# Side-chain choices in a minibinder against a ChrR-like cupin

The target was a ChrR-like cupin domain-containing protein from Pseudomonadota, or possibly one domain of it: MNEMFKAADNAVALKMPLGESLMLKSREIPWQSSDAPGFWVKPLIEDDHQGIRTWLMKVDAGAFSDMHGHSEYEQIYVLEGAFYDQDHEYGPGDFIVRAPGALHTAGSKEGAVVLLFYSPAPTGD

The starting binder had 80 residues: SEEEERRRLTRMIEEGIDKLERMIAESRGLTPEEARENRFFLRFFRSVRRRLKRGGIKIFVLEKNLEHLKEIIAKVRAQQ

A model of the two together, with the target as the first chain:
Amino acid sequence: MNEMFKAADNAVALKMPLGESLMLKSREIPWQSSDAPGFWVKPLIEDDHQGIRTWLMKVDAGAFSDMHGHSEYEQIYVLEGAFYDQDHEYGPGDFIVRAPGALHTAGSKEGAVVLLFYSPAPTGD
Amino acid sequence: SEEEERRRLTRMIEEGIDKLERMIAESRGLTPEEARENRFFLRFFRSVRRRLKRGGIKIFVLEKNLEHLKEIIAKVRAQQ
Repeated sequence: MNEMFKAADNAVALKMPLGESLMLKSREIPWQSSDAPGFWVKPLIEDDHQGIRTWLMKVDAGAFSDMHGHSEYEQIYVLEGAFYDQDHEYGPGDFIVRAPGALHTAGSKEGAVVLLFYSPAPTGD
Repeated sequence: SEEEERRRLTRMIEEGIDKLERMIAESRGLTPEEARENRFFLRFFRSVRRRLKRGGIKIFVLEKNLEHLKEIIAKVRAQQ
């Protein structure tokens, strides 16, 4: 592991480290489109072995994603603007945690940036 | 006033959720996919109804909930 951050486009996100500390400069990573119009992502950690994802997400003003759920725990911290779901509107510093399978909508009136953490749910094994 | 508008929107959403429940209960001839979708709609909006009882939801959020509920009602109606 010579470098934590490489120039290759498909090597932007980090894996969980084994015995060191890693960093990346998220401002130098471009926003990527997602499946949902008006929702952009920056993967910071993508670790299939650990089942862990950490992303930044930018939500355009007026964007809305219909009800959906995730198989993982989803934790959300609002960095900028305001983000809403069916229950609340959240501002900078607010924190949300969603259980696996909890249905929710997502959107923003004026735009938002959030930090997302996905972690594995208990298996039935 | 803001409180009157919040109460008005809440009533409209509650009435709409009751309507959705009746429409789904009366539905016939659904595909397995449609039946699964309708169960998801009910689970979601029952959760919305439970949250409404605690109060204090911003009007903007209530407006979005009502808009969304109307779209889902139209979708369920089109199944018939």

The site consisted mostly of target loops. Binder helix 2 laid F40, F41, R43 and F44 against a patch around target M67 and L103, while V48 and R51 met target Q86 and D87. K58, in the binder's next loop, formed a salt bridge with target E89. On helix 3, F60, V61, K64 and N65 followed the target loop from Y84 to H88, and H68 and I72 reached back toward target M67.

All structures were generated by a model, and every effect on binding was predicted from them, not measured. Mutated positions always belong to the binder.

## Design 1: F to L at position 44

With L in place of F at position 44, the binder was predicted to underperform the starting design. F44 had nestled among target M67, Q86, L103, H104 and T105, whereas the variant could not be placed reliably. Leucine is also hydrophobic, but it probably could not fill the space of the broad ring.

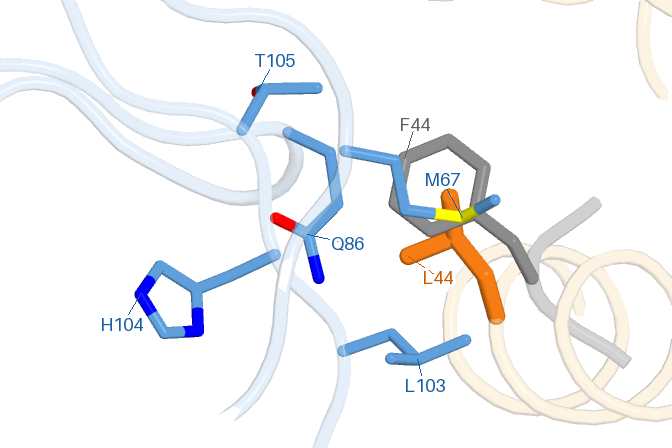
F to L at position 44, with the old side chain gray, the new one orange and target M67, Q86, L103, H104 and T105 blue. Only one of the repeated predictions is pictured each time, with dashes for its possible hydrogen bonds; the text follows the consensus of the predictions, so the two can differ.

## Design 2: R to I at position 51

The variant with R to I at position 51 was expected to bind far more weakly than the start. R51 had rested against target D87, a natural neighbor for a long, positive side chain. The isoleucine variant had no trustworthy bound arrangement, so its contacts could not be compared.

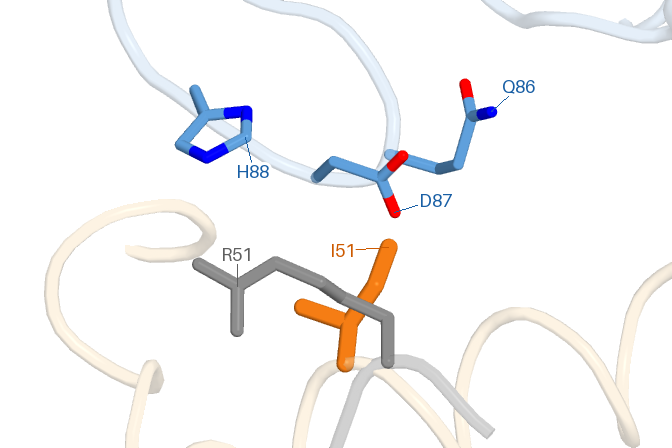
R to I at position 51, overlaid on the earlier design's pose beside target Q86, D87 and H88.

## Design 3: V to I at position 61

Predicted binding went up with V to I at position 61. Isoleucine kept valine's contacts with target Q86 and H88 and also reached E89. Elsewhere, binder F45 met target M67, and binder F60 met target E89. The extra carbon seemed to extend the packing while preserving a branched shape. This design became the running best.

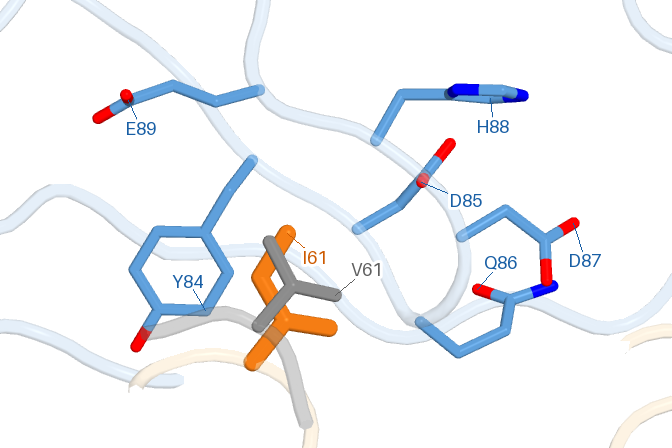
V to I at position 61, along the target loop from Y84 to E89.

## Design 4: R to Y at position 51

As long as it carried R to Y at position 51, the binder was predicted to trail the running best. Tyrosine retained the contact with target D87 and added Q86, while binder R54 formed a salt bridge with D87. These additions apparently did not make up for losing arginine beside the acidic residue, and R51 stayed.

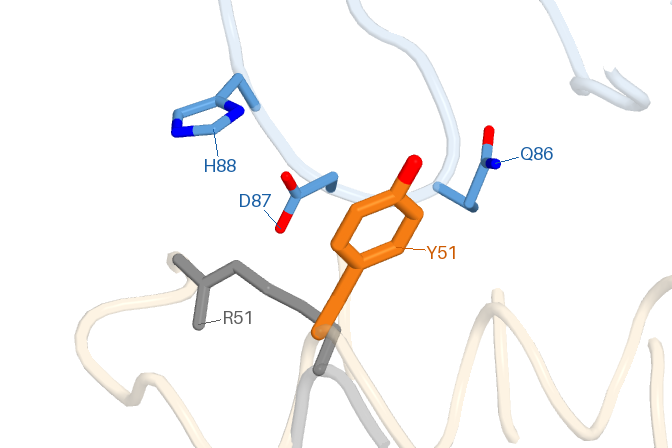
R to Y at position 51, near target Q86, D87 and H88.

## Design 5: R to F at position 43

The design with R to F at position 43 was expected to bind about as tightly as the running best. There, R43 touched target L103 and hydrogen-bonded to the backbone of G101. Phenylalanine kept only the L103 contact, and binder F45 left target M67. Neither loss appeared costly, but the mutation was not kept.

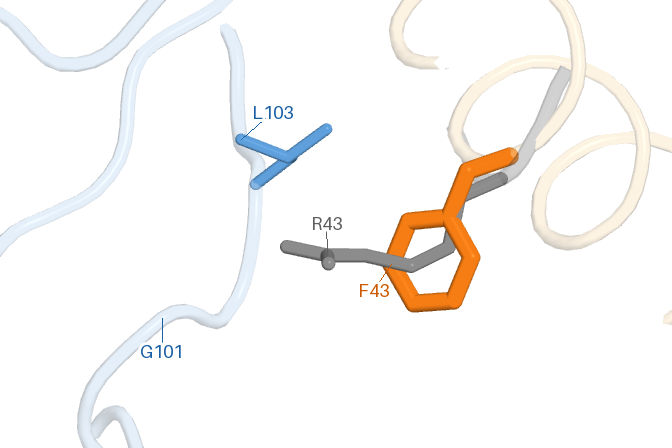
R to F at position 43, with target G101 and L103.

## Design 6: F to D at position 40

With F to D at position 40, modelled binding rose. Both side chains lay against target L103, and binder F45 and I72 lost touch with target M67, so the contacts did not explain the gain. A polar residue may simply have suited this spot better. D40 joined I61 in the running best.

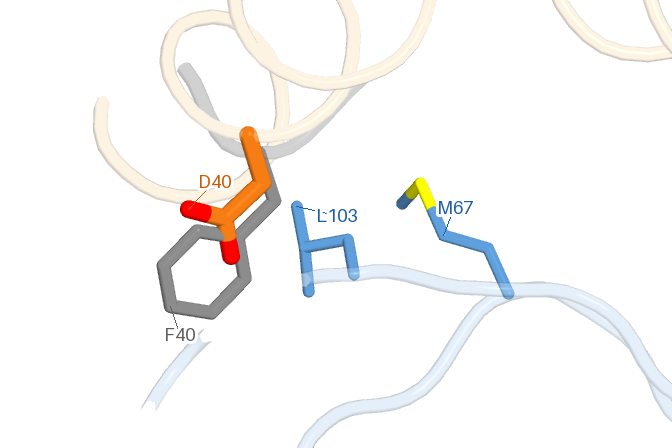
F to D at position 40, with target M67 and L103.

## Design 7: N to K at position 65

A binder that included N to K at position 65 was predicted to fall far behind the running best. N65 had sat against target Q86 and hydrogen-bonded to its backbone; with lysine, no dependable complex emerged. The longer, charged side chain probably could not reproduce the short amide's geometry.

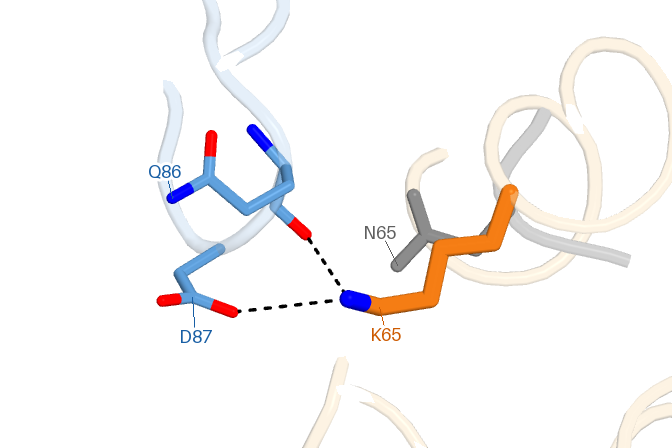
N to K at position 65, beside target Q86 and D87.

## Design 8: F to E at position 60

Much weaker binding than the running best was expected from F to E at position 60. The ring had covered target Y84, E89 and K109. Glutamate made a salt bridge with K109 but brought its negative charge close to E89. Binder I61 and N65 also lost their packing against target Q86, although I72 regained target M67. The ion pair seemed a poor trade for the ring.

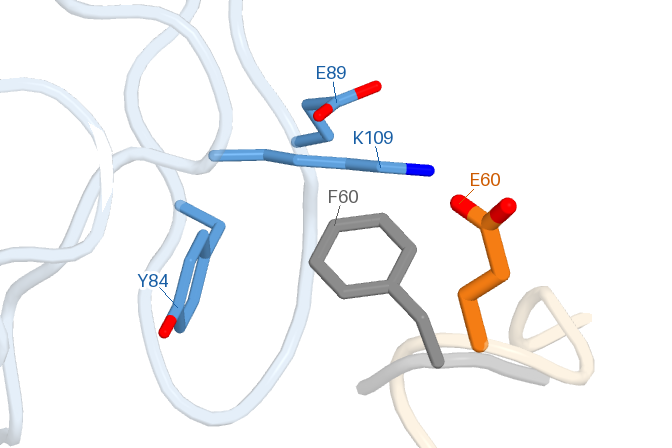
F to E at position 60, among target Y84, E89 and K109.

## Design 9: H to Y at position 68

Computed binding increased with H to Y at position 68. In the running best, histidine had offered only a hydrogen bond to target D66. Tyrosine pressed against target F64, D66, M67 and T105 and hydrogen-bonded to the M67 backbone, while binder D40 also reached M67. The larger ring and its polar tip plausibly outweighed a new proximity between binder E71 and target D66, both negative. Y68 was carried forward with D40 and I61.

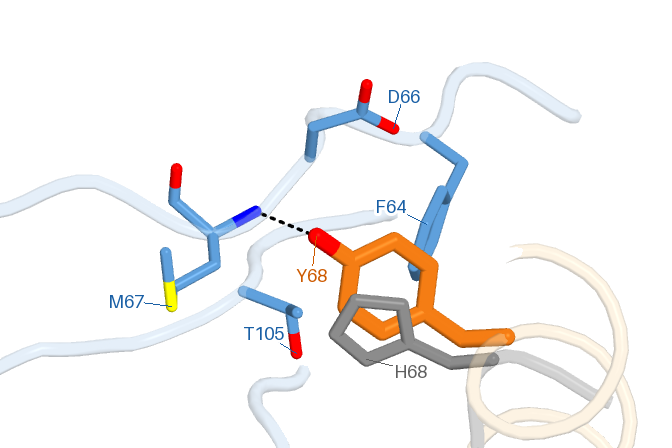
H to Y at position 68, with target F64, D66, M67 and T105.

## Design 10: I to H at position 61

With I to H at position 61 included, the binder was predicted to do far worse than the running best. Histidine kept target H88 and E89, exchanged Q86 for Y84 and D87, and hydrogen-bonded to the D85 backbone. However, target E89 lost both its salt bridge to binder K58 and its contact with binder F60. The polar ring may have made its new contacts at its neighbors' expense.

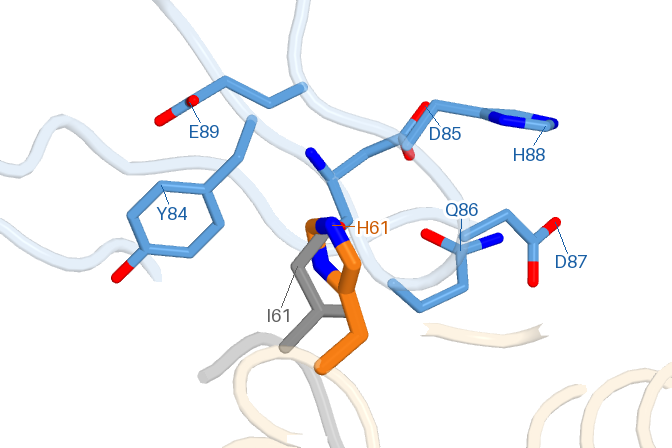
I to H at position 61, along target residues Y84 to E89.

## Design 11: R to L at position 43

The variant with R to L at position 43 was expected to hold the target about as well as the running best. Leucine gave up the hydrogen bond to target G101 and only grazed L103, suggesting that arginine's contacts contributed little. The running best was unchanged.

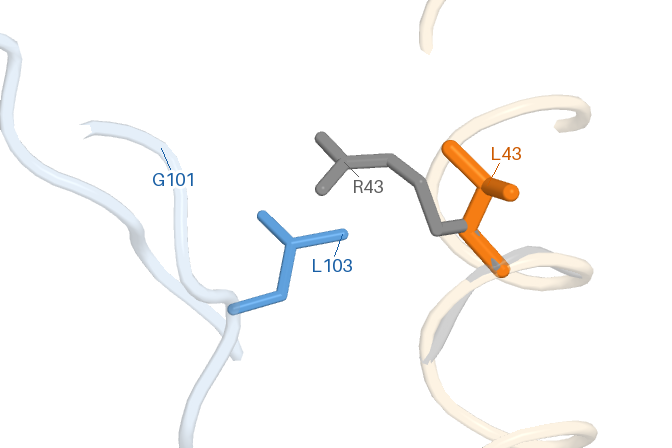
R to L at position 43, near target G101 and L103.

## Design 12: D to R at position 40

Predicted binding stayed roughly level with D to R at position 40. Aspartate had touched target M67 and L103, while arginine touched only L103. Since reversing the charge mattered so little, the earlier gain here more likely came from replacing phenylalanine with a polar residue than from negative charge itself. D40 remained.

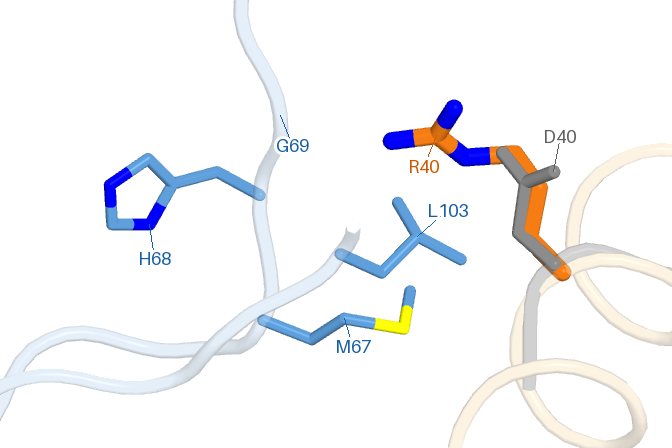
D to R at position 40, with the target's M67, H68, G69 and L103.

## Design 13: F to N at position 60

As long as F to N at position 60 was present, the binder was predicted to lag far behind the running best. Asparagine merely brushed target E89 and lost the ring's contacts with Y84 and K109. Binder I61 picked up target Y84, but that evidently could not replace the missing aromatic surface.

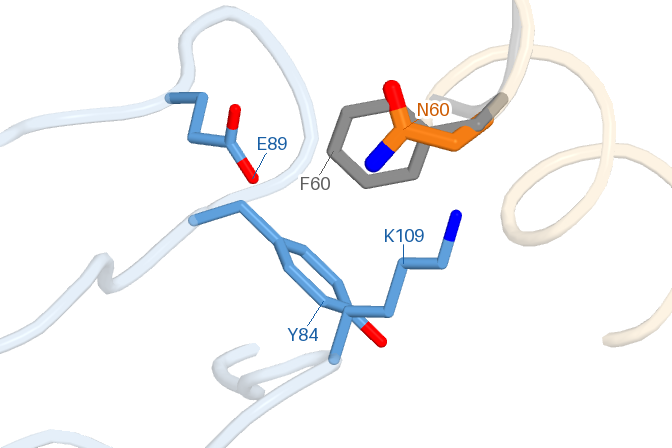
F to N at position 60, beside target Y84, E89 and K109.

## Design 14: F to E at position 60, alongside Y68

Tried in the design that now contained Y68, F to E at position 60 was again expected to weaken binding greatly. Glutamate once more replaced the ring's packing with a salt bridge to target K109 and a like charge near E89. This time no contacts were lost elsewhere, which pointed to the local exchange as the cause.

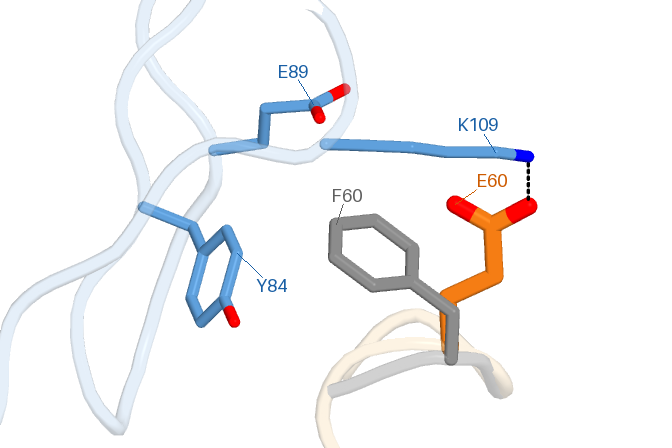
F to E at position 60, with target Y84, E89 and K109.

## Design 15: Y to N at position 68

Modelled binding dropped below the running best with Y to N at position 68. Asparagine only skimmed target D66 and T105, losing tyrosine's contacts with F64 and M67, including the backbone hydrogen bond. Binder D40 also left target M67, though binder I61 and K64 gained target Y84 and F64, respectively. The small amide was probably too short for this patch.

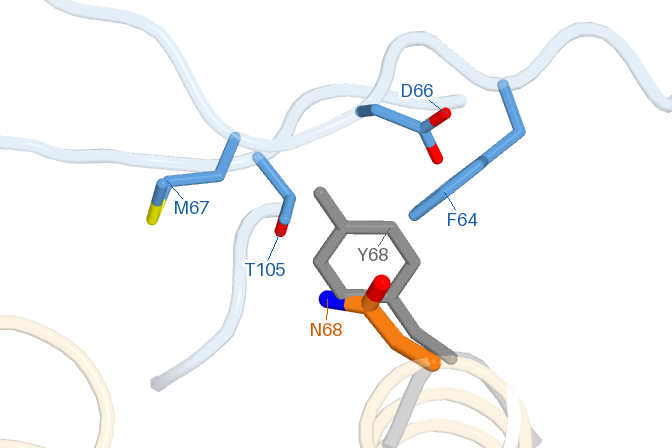
Y to N at position 68, near target F64, D66, M67 and T105.

## Design 16: R to V at position 43

Carrying R to V at position 43, the binder was predicted to track the running best closely. Valine lay against target L103 without arginine's hydrogen bond to G101. Like phenylalanine and leucine before it, it suggested a tolerant position, and R43 was retained.

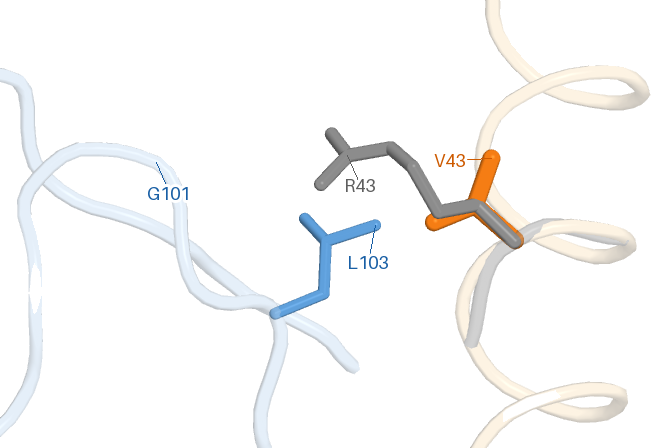
R to V at position 43, beside target G101 and L103.

## Design 17: I to M at position 61

The variant with I to M at position 61 was expected to bind much less tightly than the running best. Methionine kept target H88 and added D87 but lost Q86 and E89, while binder K64 came away from target Y84. Hydrophobicity alone seemed insufficient, as a flexible, unbranched chain may fit this loop less snugly.

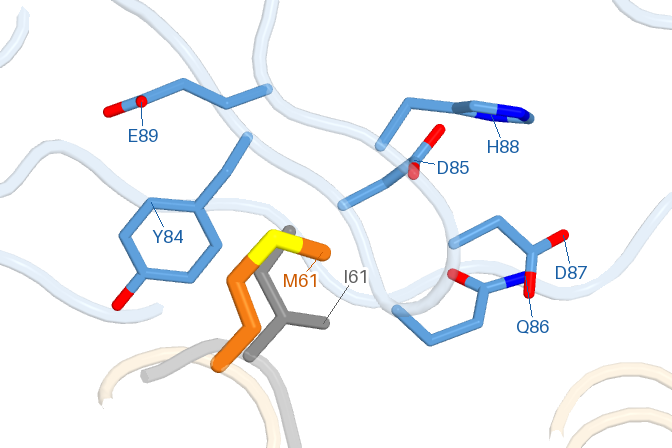
I to M at position 61, with the target stretch from Y84 to E89.

## Design 18: F to V at position 60

Computed binding fell sharply from the running best with F to V at position 60. Where the ring had spanned target Y84, E89 and K109, valine made no consistent contact, although binder I61 gained target Y84 and D87. A small hydrophobic side chain apparently lacked the necessary reach.

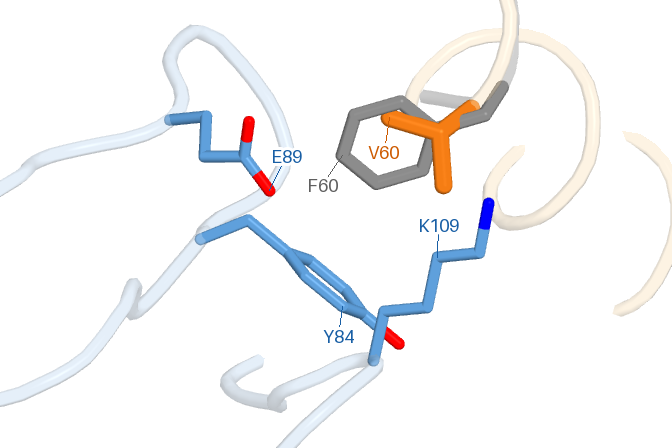
F to V at position 60, near target Y84, E89 and K109.

## The final design

Design 9 was the best overall and was predicted to bind far better than the start. It combined F to D at position 40, V to I at position 61 and H to Y at position 68.

Its sequence was: SEEEERRRLTRMIEEGIDKLERMIAESRGLTPEEARENRDFLRFFRSVRRRLKRGGIKIFILEKNLEYLKEIIAKVRAQQ

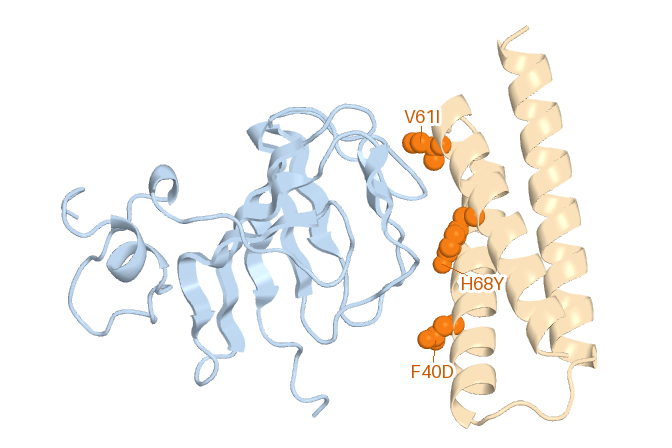
The whole final complex, with the target pale blue, the binder pale orange and the changed side chains D40, I61 and Y68 as orange spheres.

## What this target wants from a binder

Around target M67 and T105, the predictions favored large aromatic side chains: phenylalanine over leucine at binder position 44, and tyrosine, with its hydrogen bond to the target backbone, over histidine or asparagine at 68.

Along the target loop from Y84 to E89, they favored phenylalanine at binder position 60, where acidic, small polar and small hydrophobic replacements all carried large penalties. Position 61 did best with a branched aliphatic residue, isoleucine ahead of valine, and poorly with histidine or methionine. The predictions also preferred the short amide of asparagine to lysine at 65, and positive arginine to isoleucine or tyrosine at 51, next to target D87.

There was more freedom near target L103. Binder position 43 accepted every replacement tried, and position 40 accepted either charge, with phenylalanine the residue to avoid. Throughout, the predictions seemed to favor side chains that fitted their spot and preserved the packing around F60 and I61, and a new hydrogen bond or salt bridge did not by itself make a better design.